Client: A tryptophan on one of the target's helices stands out at this site. The target is a glutathione S-transferase family protein from Zooshikella: MITFFSHDDCLNAYSVRLMMSILGTSFKQRAFKEAPLNEQHYATWAANGLGAMPVMHDGTLKLHQTAAMLTYLSRAYASELWMPLTPPALARVNQWLNIARGDWLPCTNQHLTIQQRWQRLDTGLSLIEQQLASASWLIGHRPTIADIACYPLLTATGIEDAIFKDYPYILKWVSRVQTLPNFIPAPQTTNT

The starting design is a 64-residue minibinder: SALSPEDRARLREFKALNFRAVVAALRGNAAAVEELVRRMEGYTDIPQARRNLEEFRRNYRRLR

Predicted structure:
Amino acid sequence: MITFFSHDDCLNAYSVRLMMSILGTSFKQRAFKEAPLNEQHYATWAANGLGAMPVMHDGTLKLHQTAAMLTYLSRAYASELWMPLTPPALARVNQWLNIARGDWLPCTNQHLTIQQRWQRLDTGLSLIEQQLASASWLIGHRPTIADIACYPLLTATGIEDAIFKDYPYILKWVSRVQTLPNFIPAPQTTNT
Amino acid sequence: SALSPEDRARLREFKALNFRAVVAALRGNAAAVEELVRRMEGYTDIPQARRNLEEFRRNYRRLR
Repeated sequence: MITFFSHDDCLNAYSVRLMMSILGTSFKQRAFKEAPLNEQHYATWAANGLGAMPVMHDGTLKLHQTAAMLTYLSRAYASELWMPLTPPALARVNQWLNIARGDWLPCTNQHLTIQQRWQRLDTGLSLIEQQLASASWLIGHRPTIADIACYPLLTATGIEDAIFKDYPYILKWVSRVQTLPNFIPAPQTTNT
Repeated sequence: SALSPEDRARLREFKALNFRAVVAALRGNAAAVEELVRRMEGYTDIPQARRNLEEFRRNYRRLR
């Protein structure tokens, strides 16, 4: 039984809820403050002022990093195609998980100026656009957790409708993500 | 304080211009920066937009 402890408006939590919805995985939703205090501390520390990290329990397993949660869900509750195991594909999935955290967190980072946040957003959009010019999904011909980790970044800006016209491959990819079975929309409370 | 629905929409428009101006500056497109700044100036009745435009101008001078 998965228990998921999160804030309602957390985009980090959205990536994990999106994955669980696509997979049809059952879970209990709890408020973040209901998690054990040490796990709240680790998740807050991991967020480093960049929004909130959720907490996940599944039996004795306890996680407080969203990339680890996506990895676990893909291996425990989905086919291997959501996280391919050949060394190059595995490494590329992991690379995108790290890019999503770096690009995601900096564009909401209170310790950065607005210009620094926009510069990081441009970097992330350019990397994703470049990759999508030659593939339908970030790893190739089918979705992986790389796509689920990166998609929320692109919905967090509050200006996506105004700027995605300049990124035609991202625009097509957003449509592909939104047509995945059991897709759920991102929360709309993170417009800063 | 809370913005009106109209001012929230205008601030969203400003944020898009601000992002495009940052991109134009990073690409060295001075003509695009000048045009985008001119459009951003139309939003400076909103305090957040005014502060962000001032920040953009400071950072752009350092890039040059």

What surrounds that tryptophan?

Consultant: W118 lies among hydrophobic L121, I159 and I163, with polar Q115 and Q119 and acidic D122 and D166 nearby. Residues numbered above 100 are the target's; the rest are the binder's, whose first and third helices form the interface. However plausible, these structures and outcomes are computed, not measured.

Client: Good or bad for binding: N18H, in the first helix?

Consultant: Bad, by prediction. N18 packs against W118, whereas the histidine variant cannot be placed reliably, leaving no contacts to explain why.

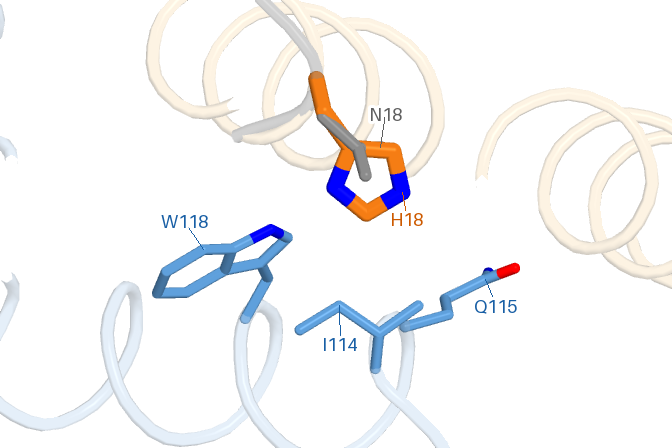
N18H overlaid on the earlier pose near I114, Q115 and W118, with the old side chain gray, the new orange and target residues blue. In every panel, a dashed line is a polar contact in that particular model; some don't hold up in repeat predictions, and the text doesn't count them.

Client: Rank K15E with N59W against the running best.

Consultant: The variant is predicted to bind more strongly, and both substitutions stay. Position 15 only grazes W118 and I159 either way. In the third helix, W59 gives up asparagine's hydrogen bond to Q115 but still rests against it. The broad ring may cover more surface, though neither substitution is isolated.

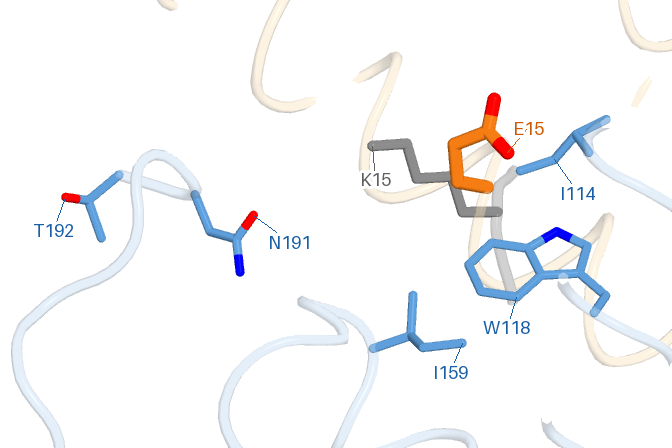
K15E near I114, W118 and I159.

Client: In what direction, if any, would L26R move binding?

Consultant: Upward, in the prediction, so it is kept. Leucine only packs against Q119. Arginine does that too, hydrogen-bonds to T123 and takes over the D122 salt bridge from R27. Its long, positively charged side chain seems suited to this acidic, polar patch.

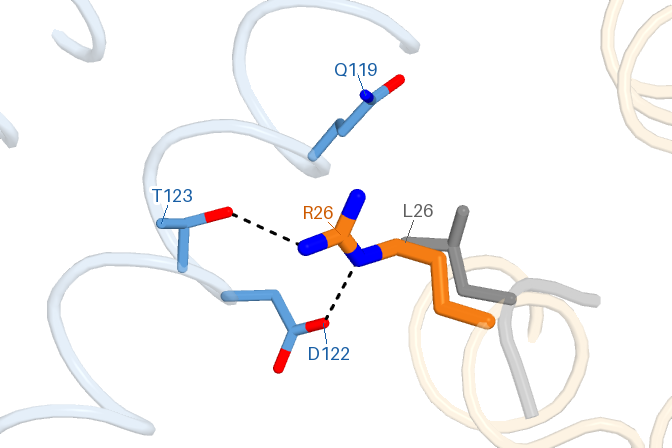
L26R with Q119, D122 and T123.

Client: How does R26P compare with the running best in affinity?

Consultant: Its predicted affinity falls short. Proline hardly reaches Q119 and loses the bonds to D122 and T123. It may also strain the helix.

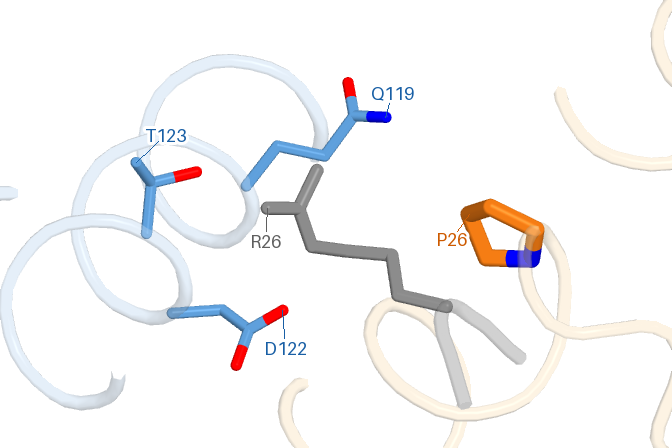
R26P with Q119, D122 and T123.

Client: Does N52L, in the third helix, weaken the interaction?

Consultant: Yes, it is predicted to. Both residues touch I114, but a backbone hydrogen bond to Q115 disappears. Leucine may shift the local fit, and its added hydrophobicity brings no new partner.

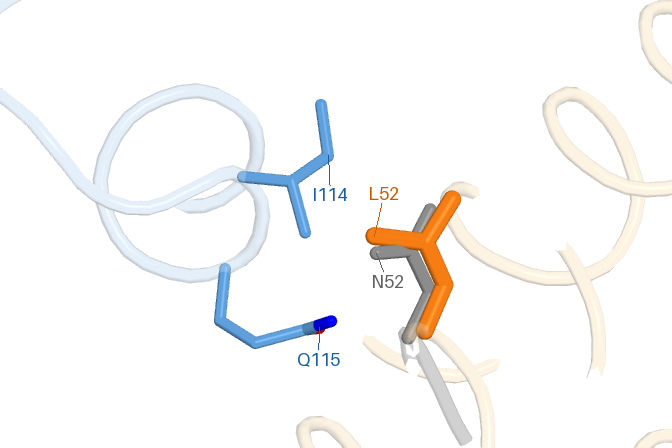
N52L with I114 and Q115.

Client: Good or bad: N18L with N52E?

Consultant: Bad, as modelled. L18 adds contact with I114 and keeps W118, but lacks the hydrogen bond N18 now makes to Q115. E52 keeps I114 and loses its own bond to Q115. Those losses may outweigh the extra packing, though the blame cannot be divided.

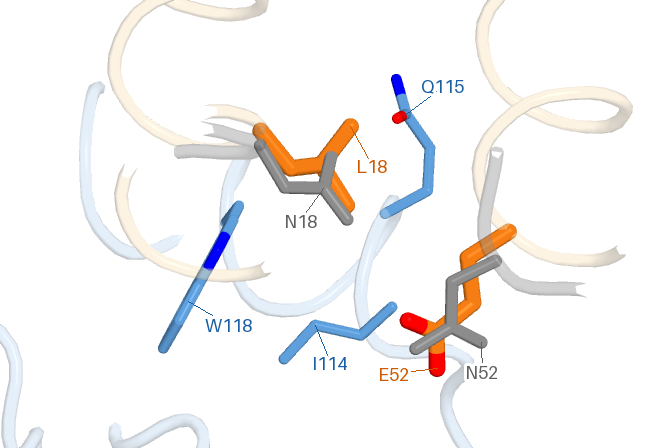
N18L and N52E with I114, Q115 and W118.

Client: Which binds more strongly, F19R or the running best?

Consultant: The running best, by a wide predicted margin. F19, in the first helix, nestles among W118, L121, D122, I159 and Y167. With arginine, no dependable binding arrangement emerges, probably because this largely hydrophobic pocket accepts a charge poorly.

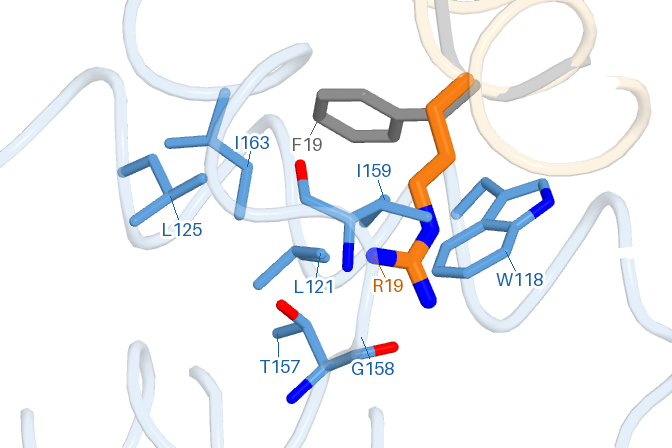
F19R overlaid on the earlier pose near W118, L121, L125 and I159.

Client: Which way would F19H move binding?

Consultant: Sharply downward, the prediction says, and the binder's position is again uncertain. Histidine is aromatic but smaller and more polar than phenylalanine, so a ring alone seems insufficient.

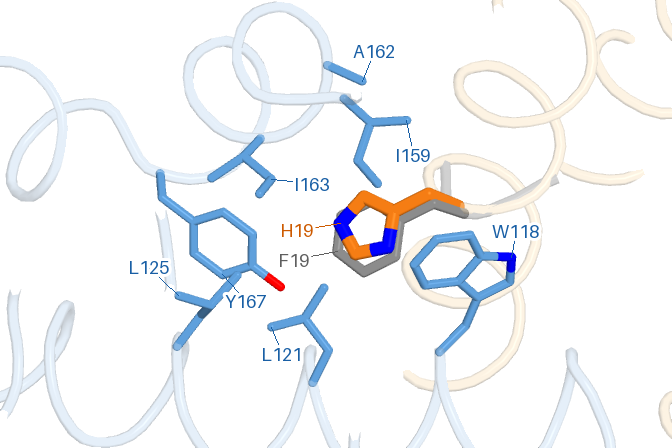
F19H overlaid on the earlier pose near W118, L121, I159 and Y167.

Client: How does a design with E15A, V23Q, R26Y and W59F compare?

Consultant: It falls far short in predicted affinity. Position 15 remains marginal. Q23 gains hydrogen bonds to D122 and Y167 but loses valine's contact with D166. Y26 bonds to Q119 while giving up D122 and T123. F59 keeps Q115 but cannot make the hydrogen bond W59 now offers Q119. Losing the salt bridge plausibly hurts, although any of the four could contribute.

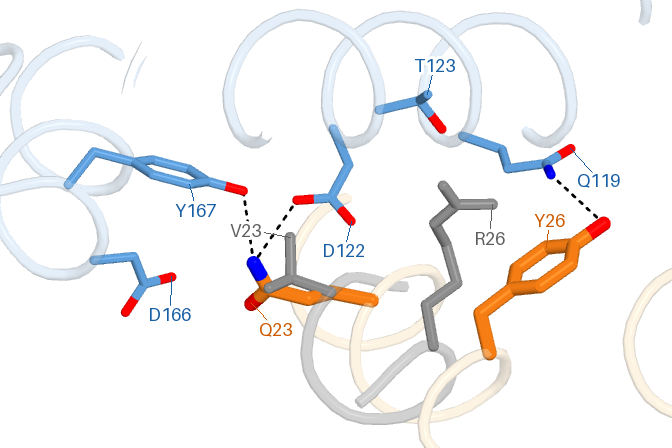
V23Q and R26Y with Q119, D122, T123, D166 and Y167.

Client: Does F19I with E55T weaken the interaction?

Consultant: Yes, severely in the prediction, with no trustworthy placement. E55, in the third helix, only brushes T113, I114 and Q115 beforehand, whereas F19 fills the pocket. Branched isoleucine may be a poor replacement for a flat ring, but E55T could share the blame.

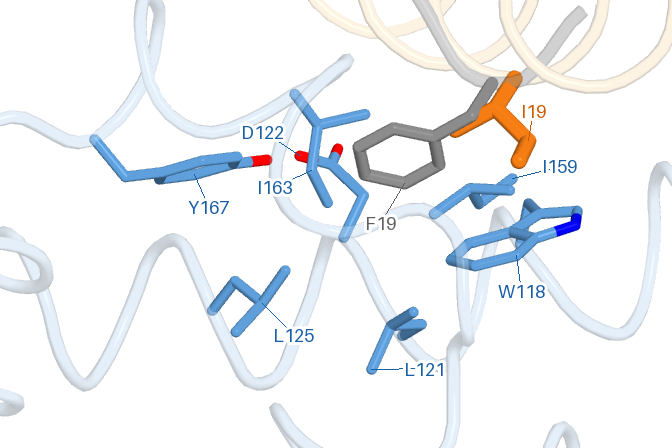
F19I with W118, L121, I159 and Y167.

Client: Good or bad: R12K, N18H, A24K and V37L together?

Consultant: Good, by prediction, and all four carry forward. K24 forms a salt bridge with D166 where alanine had no steady contact. H18 retains the Q115 hydrogen bond and W118 contact, adding packing on I114 and Q115. Position 12 still skims I159, and position 37, in the second helix, has no steady partner. N18H fares worse alone in the starting design, so its surroundings seem to matter; no single substitution earns the credit.

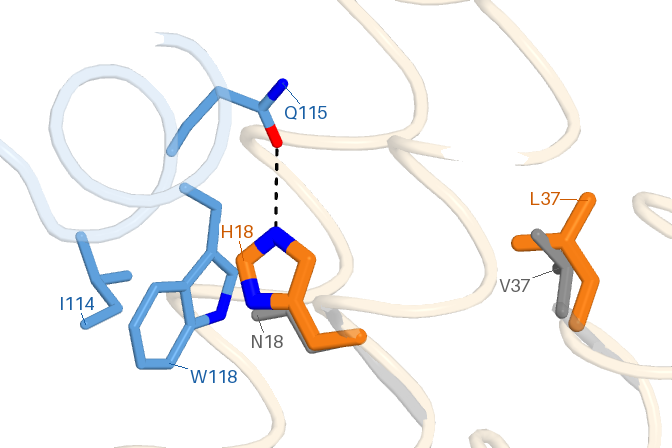
N18H and V37L, with target residues I114, Q115 and W118.

Client: Rank F14S, in the first helix, against the running best.

Consultant: The variant looks stronger in the prediction and becomes the running best. Neither residue steadily touches the target, so direct contacts do not explain it. Elsewhere, E15 gains I114, R26 regains Q119, and R27 trades bonds to D122 and S126 for the backbone of D166, suggesting a small repositioning.

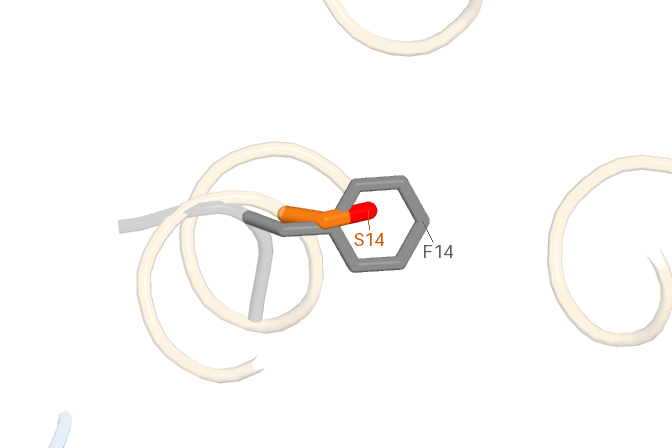
F14S, with no target residue close enough to draw.

Client: Where would S14Q with H18D move binding?

Consultant: Downward, as computed. Position 14 stays clear of the target, and D18 keeps histidine's partners, including the Q115 hydrogen bond. Elsewhere, F19 loses L125, N52 loses I114 and E55 loses its bond to T113, while other packing appears. A negative charge beside W118 may be unfavorable, but the cause is unresolved.

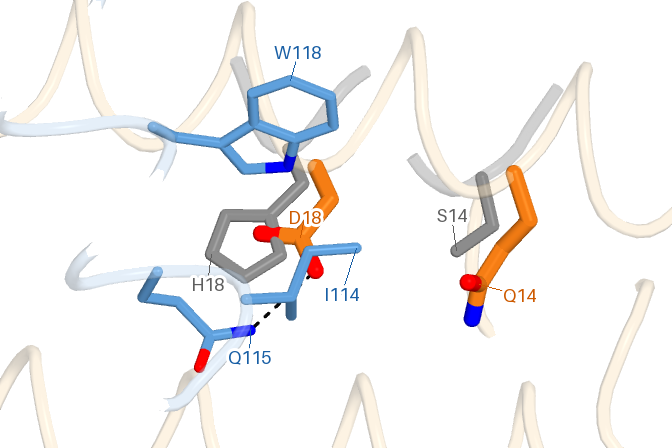
H18D and S14Q, with target residues I114, Q115 and W118.

Client: How does H18F compare in affinity?

Consultant: It is predicted to trail the running best. Phenylalanine packs against I114, Q115 and W118 but cannot hydrogen-bond to Q115 as histidine does. That bond probably helps, although the aspartate design suggests it is no guarantee.

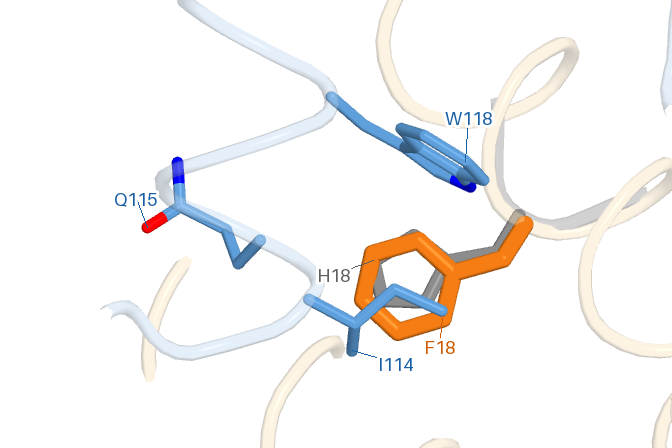
H18F with I114, Q115 and W118.

Client: Does H18F with K24Y weaken the interaction?

Consultant: Yes, greatly by prediction, and the complex cannot be modelled with confidence. These side chains can supply neither H18's hydrogen bond to Q115 nor K24's salt bridge with D166. H18F alone costs less, suggesting that lysine matters, at least in this combination.

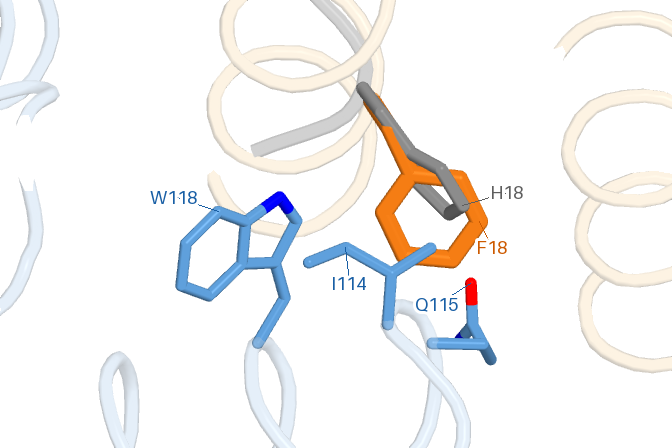
H18F overlaid on the earlier pose near I114, Q115 and W118.

Client: Which design is best overall?

Consultant: The one carrying R12K, F14S, K15E, N18H, A24K, L26R, V37L and N59W. It is predicted to bind far better than the start, with a confidently modelled interface: SALSPEDRARLKESEALHFRAVVKARRGNAAAVEELLRRMEGYTDIPQARRNLEEFRRWYRRLR

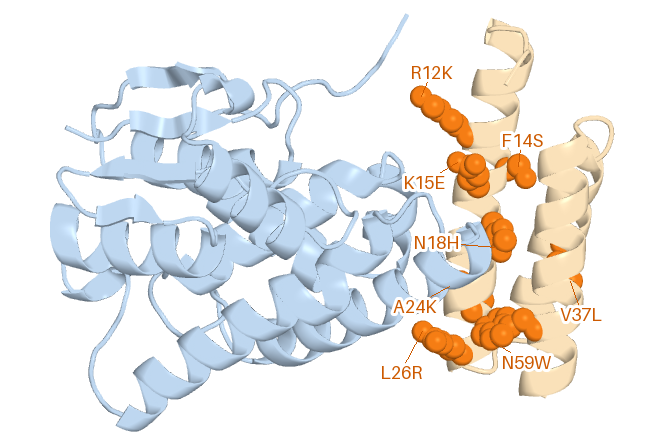
The final complex, target pale blue and binder pale orange, with side chains that differ from the start as orange spheres.

Client: What does this target want from a binder?

Consultant: The predictions favor phenylalanine at 19, in the pocket lined by W118, L121, L125, I159, I163 and Y167, with A16 and V22 packing nearby. Around it they favor positive side chains facing the aspartates: R26 for D122, and R20 and K24 for D166. The polar edge suits residues that both pack and hydrogen-bond: H18 at Q115, E55 at T113 and W59 at Q119, though their individual benefits are not isolated. Asparagine is preferred at 52, beside I114, and serine over phenylalanine at 14.

They disfavor charged or polar replacements for F19, proline at 26, and trading hydrogen bonds to Q115 or salt bridges to the aspartates for hydrophobic bulk.